The target is a bacterial adenine phosphoribosyltransferase.

Target sequence: MTLHKDAIQPGQRVLICDDLLATGGTIKATIELIEKLGGVVVGCAFLIELMDLHGRDKIKGYDIITLMEY

Starting minibinder: PSLREIKRDLAEDPEAVVMFILPDLETGRPVNFFYNFQTGRAVGPKGTYTLDEFRDVAGGFYDLNDPMDRKLRALSFRLLALVRSVADAHRAAQ

Predicted starting complex, target first:
């Protein structure tokens, strides 16, 4: 994941939108990077969640919205 | 939380941003876009986009001959409609 440091400012609230929540590894890494830059992740929204892969377990403590469970 | 709750939280903070992660059509690697409610623009690696232009970018990834891609595209547009309603709320408050 490459994140331009000027994309967010310290203290800025961020909603992350991605197409797929699978194992949760990618979204966890994204959250960690945003937080290192001083951003505040207020939630994650996904088009699809793959329930059998239990990705939510990697991001406990964050508000998660999924539009379709597969 | 519900989509309604997220919409309210975003509408209360004009400095909030929405990060969209989309696949690059040429490489398949994830590319990040940041939509800023103050500017009304999504910033990506190749430039900036109004929300309408970004909808075209986000929708262009999907193969409309594939039924699953049609569903994903519709879900993507549903999420963008939420972002637009927040953007409209910020504009009306000015």
């Amino acid at each position: 994941m490459t994140l331009h440091k000027d994309a967010i400012q310290p203290g800025q609230r961020v909603l992350i939108c991605d197409d797929l929540l699978a194992t949760g590894g990618t979204i966890k890494a994204t959250i960690e990077l945003i937080e290192k830059l001083g951003g505040v992740v207020v939630g994650c929204a996904f088009l699809i969640e793959l329930m059998d892969l239990h990705g939510r377990d990697k991001i406990k403590g964050y508000d998660i919205i999924t539009l379709m469970e597969y | 939380p519900s989509l309604r709750e997220i919409k309210r939280d975003l509408a209360e903070d004009p400095e909030a941003v929405v990060m969209f992660i989309l696949p690059d059509l040429e490489t398949g690697r994830p590319v990040n876009f940041f939509y800023n409610f103050q500017t009304g623009r999504a910033v990506g690696p190749k430039g900036t986009y109004t929300l309408d232009e970004f909808r075209d970018v986000a929708g262009g990834f999907y193969d409309l001959n594939d039924p699953m891609d049609r569903k994903l595209r519709a879900l993507s547009f549903r999420l963008l409609a939420l972002v637009r309603s927040v953007a409209d709320a910020h504009r009306a408050a000015q």

All structures and effects on binding described here come from prediction, and none from measurement at the bench.

## Candidate 1: F34L

For F34L, the model expects binding to hold. Phe34, on the binder's second strand, rests against target Leu3, Ala7 and Ile8. Leucine lets go of Leu3 but keeps the other two, so a smaller hydrophobic side chain seems sufficient here. With no clear gain, the starting design remains the parent sequence.

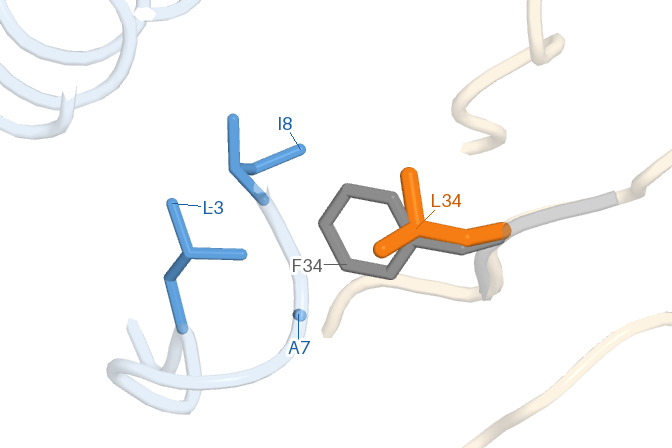
F34L beside target Leu3, Ala7 and Ile8, with the old side chain in gray, the new one in orange and target residues in blue. Dashes in these pictures mark polar contacts in a single prediction; the text goes by what most predictions agree on, which may be fewer bonds.

## Candidate 2: V17A

Versus the parent sequence, the V17A variant is probably the weaker binder. Val17 lies on the binder's first strand, which pairs with a target strand. Alanine preserves the backbone hydrogen bonds to target Arg13 and Leu15 and the contact with Gln12, but no longer reaches Val14. That lost packing, along with alanine's lower preference for strands, plausibly accounts for the drop.

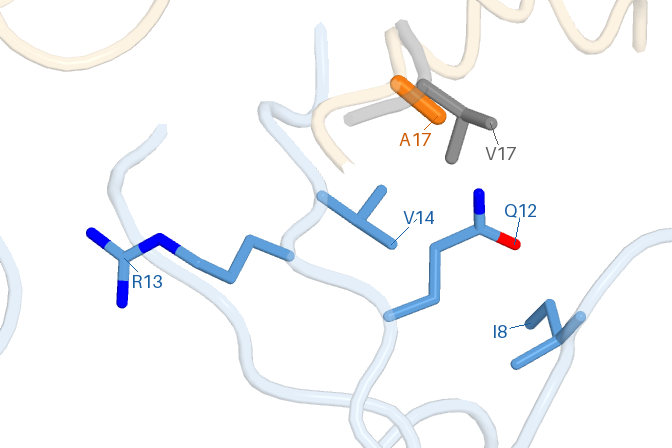
V17A with target Ile8, Gln12, Arg13 and Val14.

## Candidate 3: F20L

In this binder, F20L is predicted to reduce binding. Further along the first strand, both phenylalanine and leucine touch target Cys17, yet the binder's Leu79 loses its contact with target Ala45. The ring may fill the space between the binder's strand and third helix more completely, supporting both against the target.

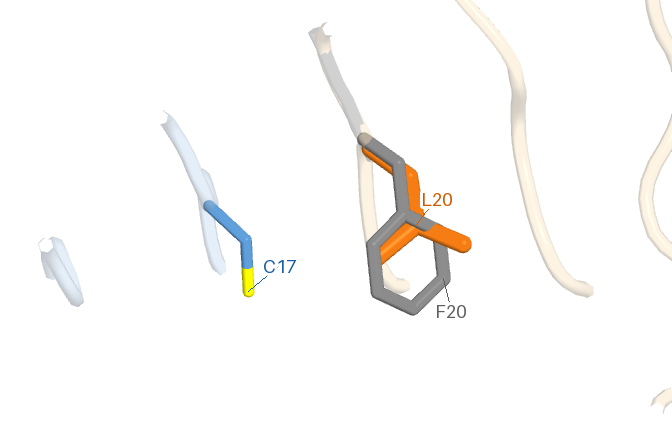
F20L next to target Cys17.

## Candidate 4: L75I

Carrying L75I, the binder forms a modelled interaction far weaker than that of the parent sequence. On the third helix, either side chain meets target Leu47, Leu67 and Met68, although the binder's Leu72 now comes away from Leu47. That small change hardly explains so large a loss. Isoleucine branches close to the backbone, and I suspect this shape suits the helix and its hydrophobic site less well.

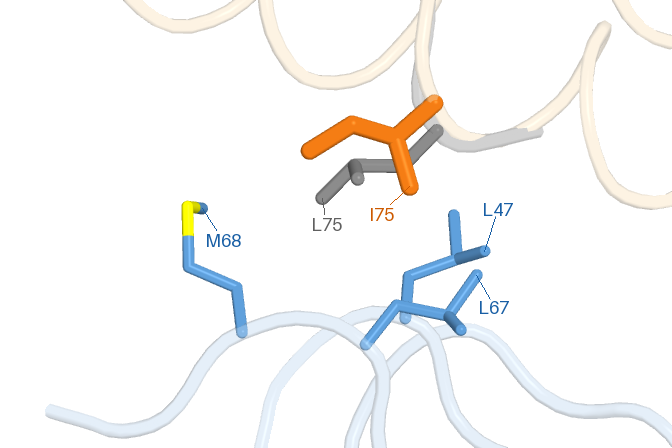
L75I among target Leu47, Leu67 and Met68.

## Candidate 5: V18A

If the binder takes on V18A, its engagement with the target will likely be severely impaired. Val18, in the pairing strand, lies against target Leu15, whereas alanine only grazes Leu15 and Cys17. Next door, the binder's Met19 loses target Ile16 and Thr30, and more distantly its Leu72 loses Leu47. The spread of these changes suggests that valine helps seat the whole strand.

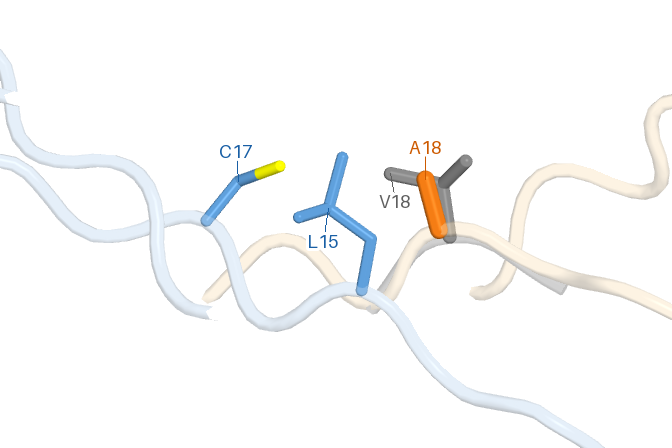
V18A near target Leu15 and Cys17.

## Candidate 6: M19F

With M19F, the model expects binding to fall. The binder's Met19 hydrogen-bonds through its backbone to target Leu15 and Cys17, while its side chain reaches Met1, Ile16, Thr30 and Ile34. Phenylalanine keeps all of these and adds target Leu3, so no missing contact explains the result. A rigid ring may simply fit this hydrophobic recess less comfortably than an aliphatic chain.

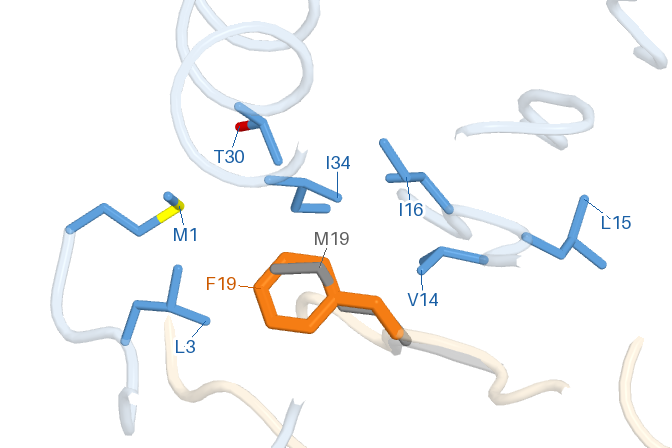
M19F surrounded by target Met1, Leu3, Ile16, Thr30 and Ile34.

## Candidate 7: L79Q

Compared with the parent sequence, the L79Q variant is probably a much weaker binder. Leu79, on the third helix, covers target Cys17, Ala45 and Leu47. Glutamine keeps Cys17 but exchanges the other two for Asp18, and the binder's Leu72 also loses Leu47. A polar amide is costly to bury on a nonpolar surface, which is the likely difficulty here.

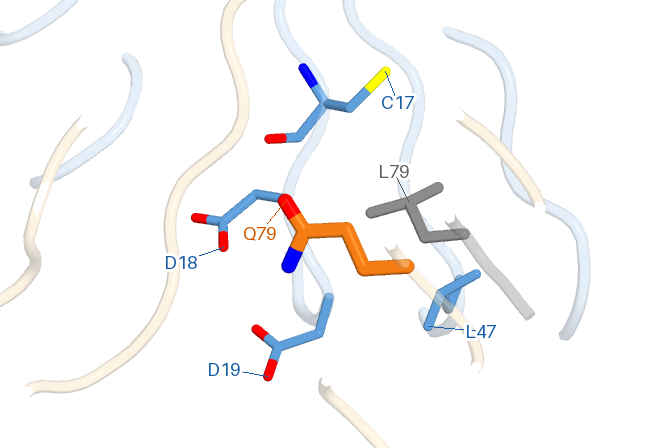
L79Q with target Cys17, Asp18, Asp19 and Leu47, the old binder superimposed on the new pose.

## Candidate 8: V18S

V18S sharply reduces predicted binding. Like alanine, serine makes only glancing contact with target Leu15 and Cys17. The binder's Ile6 also slips off Leu15 and its Met19 off Ile16, and new contacts with target Val42 and Leu3 do not compensate. A small polar residue appears no better than a small nonpolar one at replacing valine's branched bulk.

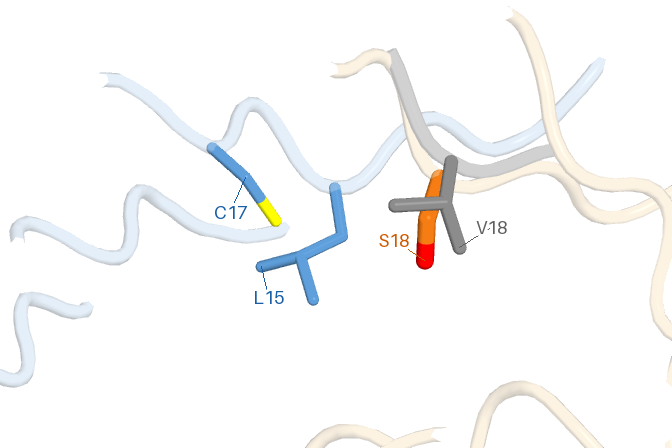
V18S near target Leu15 and Cys17.

## Candidate 9: L72K

With L72K, the binder's computed interaction is stronger than that of the parent sequence. Leu72, on the third helix, touches target Leu47 and Ile48; lysine keeps only Ile48. Meanwhile, the binder's Ile21 gains target Ile16 and its Pro23 gains Asp19. Lysine can pack with its hydrocarbon stem while leaving its charge exposed, which may suit a position near the acidic Asp19, although no steady salt bridge appears. This candidate becomes the parent sequence.

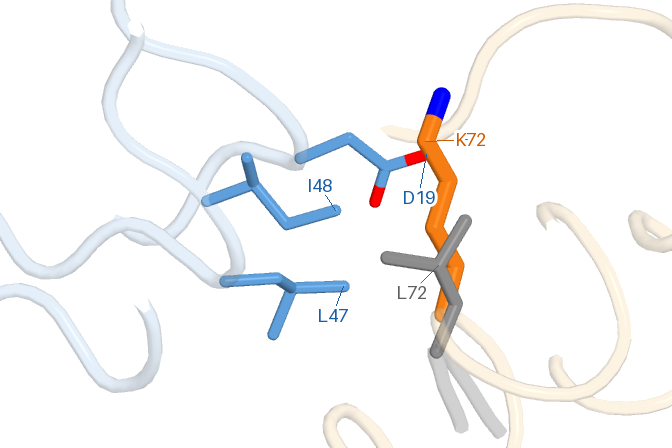
L72K with target Asp19, Leu47 and Ile48.

## Candidate 10: L25R

If the binder takes on L25R, its engagement with the target will likely be preserved. Position 25 is in a binder loop, and neither leucine nor arginine makes a lasting contact with the target. The added charge presumably has no partner within reach, and the mutation is not retained.

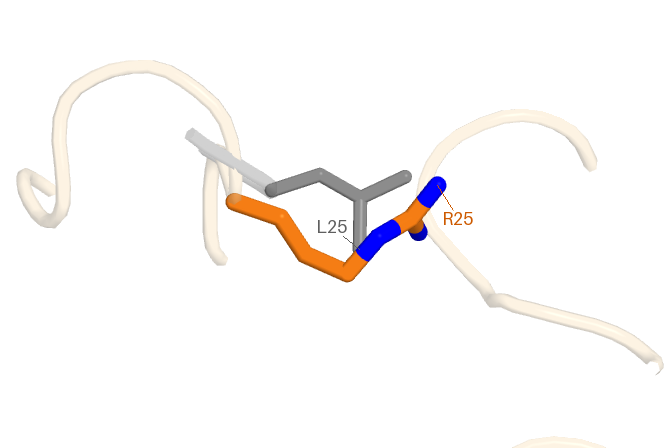
L25R, with no target residue close enough to be drawn.

## Candidate 11: S76M

For S76M, the model expects binding to stay about level. Serine and methionine both touch target Leu47 from the third helix. The binder's Lys72 now forms a salt bridge with target Asp19, but its Ala16 loses Arg13 and its Leu79 loses Ala45. These shifts may offset one another, and the parent sequence keeps its serine.

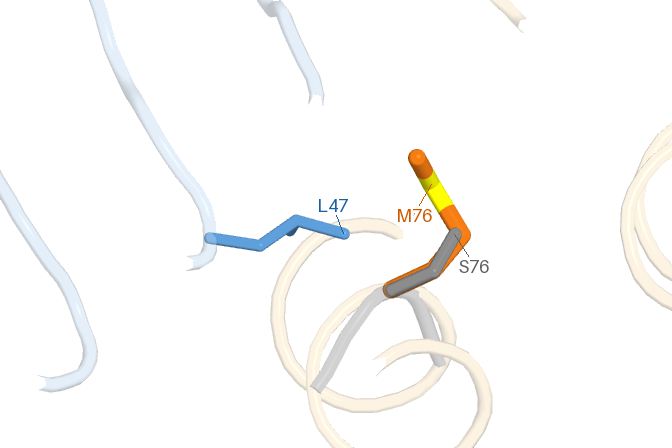
S76M against target Leu47.

## Candidate 12: V18E

Versus the parent sequence, the V18E variant is probably far weaker at binding. Glutamate still reaches target Leu15, but the binder's Met19 loses Ile16, and its Pro23 and Tyr62 both lose Asp19. Placing a charge against a leucine is likely unfavorable. Since alanine, serine and glutamate all fare badly, I infer that the position needs valine's mix of hydrophobic bulk and strand preference, beyond merely touching Leu15.

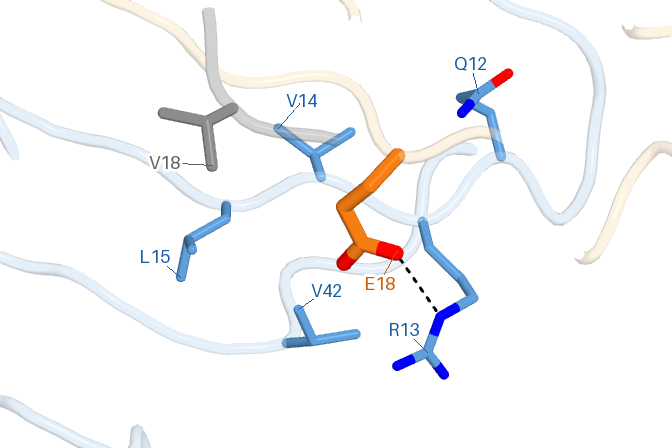
V18E with target Arg13, Val14, Leu15 and Val42, the old binder superimposed on the new pose.

## Candidate 13: M19L

In this binder, M19L leaves predicted binding essentially unaltered. Leucine keeps the backbone hydrogen bonds and the contact with target Ile16, giving up Thr30 and Ile34 while picking up Leu3. Elsewhere, the binder's Asp9 gains a salt bridge to target Arg13. Set beside the phenylalanine result, this suggests that the site accepts different aliphatic chains more readily than a ring. Methionine stays in the parent sequence.

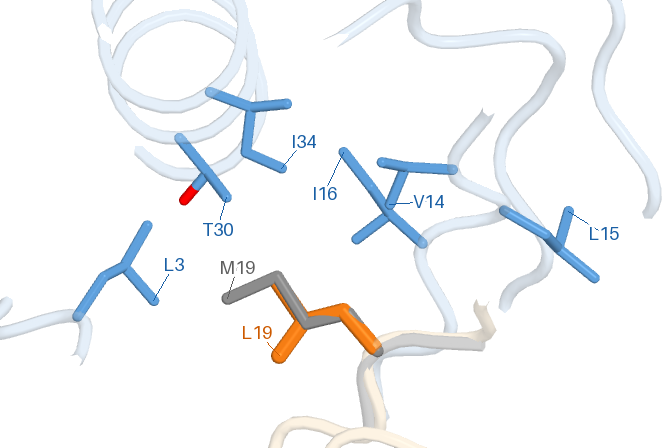
M19L surrounded by target Leu3, Ile16, Thr30 and Ile34.

## Candidate 14: P1A

Carrying P1A, the binder forms a modelled interaction that roughly matches that of the parent sequence. Its first residue touches target Asp63 as either proline or alanine, so the ring seems dispensable at the chain's end. The binder's Ile21 and Pro23 lose target Ile16 and Asp19, respectively, at no evident cost. The mutation is not carried forward.

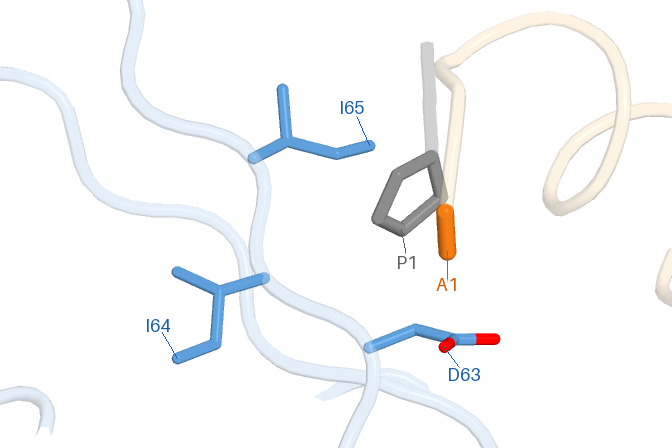
P1A beside target Asp63, Ile64 and Ile65.

## Candidate 15: F34I

With F34I, the binder's engagement with the target will likely be maintained. Isoleucine behaves as leucine did, holding target Ala7 and Ile8 while releasing Leu3. The binder's Met19 takes up Leu3 and loses Ile16 and Thr30. This second-strand position appears tolerant of different hydrophobic shapes, and the parent sequence is unchanged.

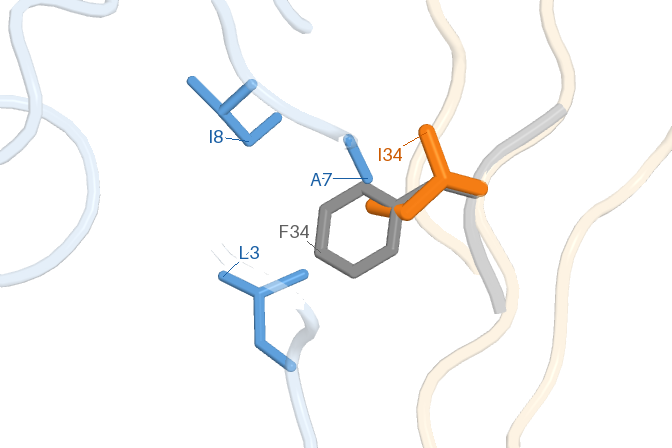
F34I beside target Leu3, Ala7 and Ile8.

## Candidate 16: E15F

For E15F, the model expects binding to hold steady. This binder loop residue makes a hydrogen bond to target Gln12 that involves the backbone and survives the swap, though neighboring Ala16 loses target Arg13. The ring finds nothing to rest on, which probably explains why so drastic a chemical change matters so little. Glutamate is retained.

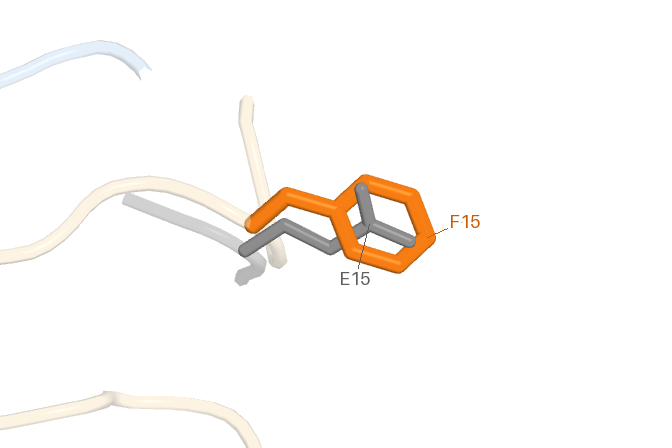
E15F, with no target residue close enough to be drawn.

## Candidate 17: P23K

Against the parent sequence, the P23K variant is probably an equally good binder. Pro23 ends the binder's first strand and touches target Asp19. Lysine could in principle pair with that aspartate, but it makes no persistent target contact, and the binder's Ile21 loses Ile16. A nearby opposite charge is no guarantee of a salt bridge, and the parent sequence keeps its proline.

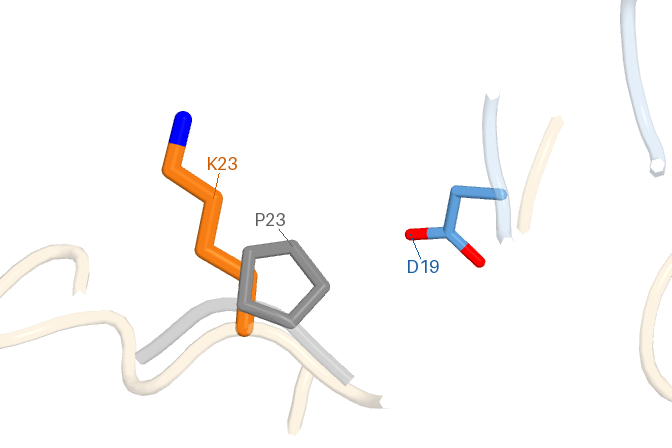
P23K near target Asp19.

## Candidate 18: K7L

In this binder, K7L is predicted to boost binding. Lys7, on the first helix, has no steady contact with the target, whereas leucine settles onto target Leu15. The binder's Asp9 gains a salt bridge to target Arg13, its Leu10 gains packing on the same arginine, and its Met19 gains Val14. In exchange, binder Ile6, Val18 and Met19 lose Ile65, Leu15 and Ile16, respectively. The likely benefit is new hydrophobic cover for Leu15, with the helix seated better alongside. This mutation is kept.

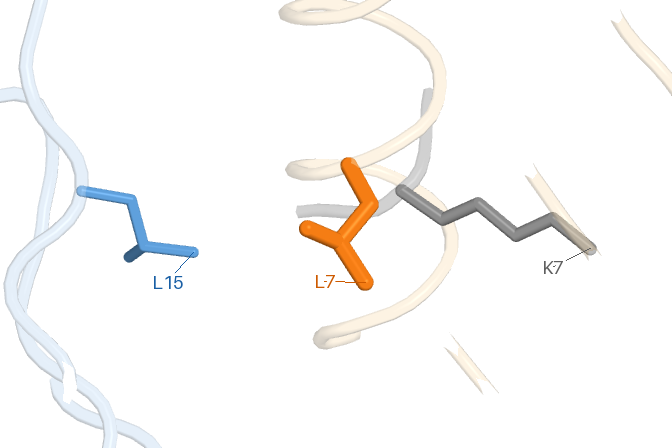
K7L against target Leu15.

## What the target wants

The best design carries L72K and K7L. It is predicted to bind far better than the starting design, with a confidently modelled interface.

Final sequence: PSLREILRDLAEDPEAVVMFILPDLETGRPVNFFYNFQTGRAVGPKGTYTLDEFRDVAGGFYDLNDPMDRKKRALSFRLLALVRSVADAHRAAQ

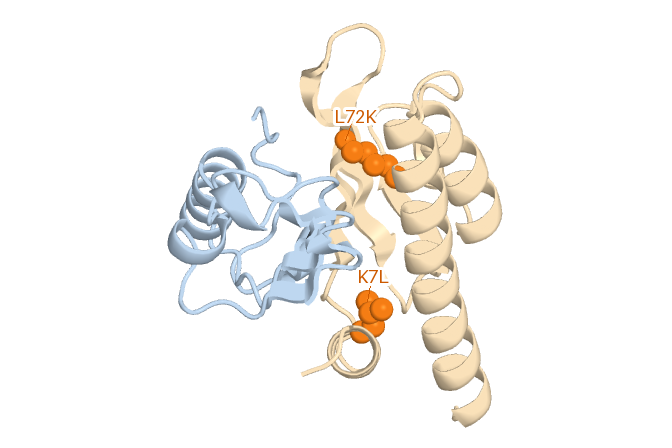
The whole final complex, with the target in pale blue, the binder in pale orange and the side chains that differ from the start as orange spheres.

The predictions favor a binder that pairs a strand with the target's and flanks it with hydrophobic helix faces. Binder Val17, Met19 and Ile21 supply backbone hydrogen bonds to target Arg13, Leu15 and Cys17. Along that strand, the preferred side chains are valine at 17 and 18, methionine or leucine at 19, and phenylalanine at 20. Val18 no longer packs directly on Leu15 in the final model, so its value may lie partly in supporting the strand.

On the binder's first helix, leucine at 7 joins Ile6 and Leu10 over target Leu15, while Asp9 and the nearby Asp13 form salt bridges with target Arg13. On the third, the predictions favor leucine at 75 against target Leu47, Leu67 and Met68, leucine at 79 by Cys17, and lysine at 72 beside Ile48. Binder position 34 accepts phenylalanine, leucine or isoleucine, and the changes tried at 1, 15, 23, 25 and 76 make little predicted difference.

The predictions argue against shrinking the binder's strand residues 17, 18 or 20, and against putting polar or charged groups at 18 or an amide at 79. They also disfavor a ring at 19 and isoleucine at 75, where keeping the same target neighbors does not ensure as good a fit.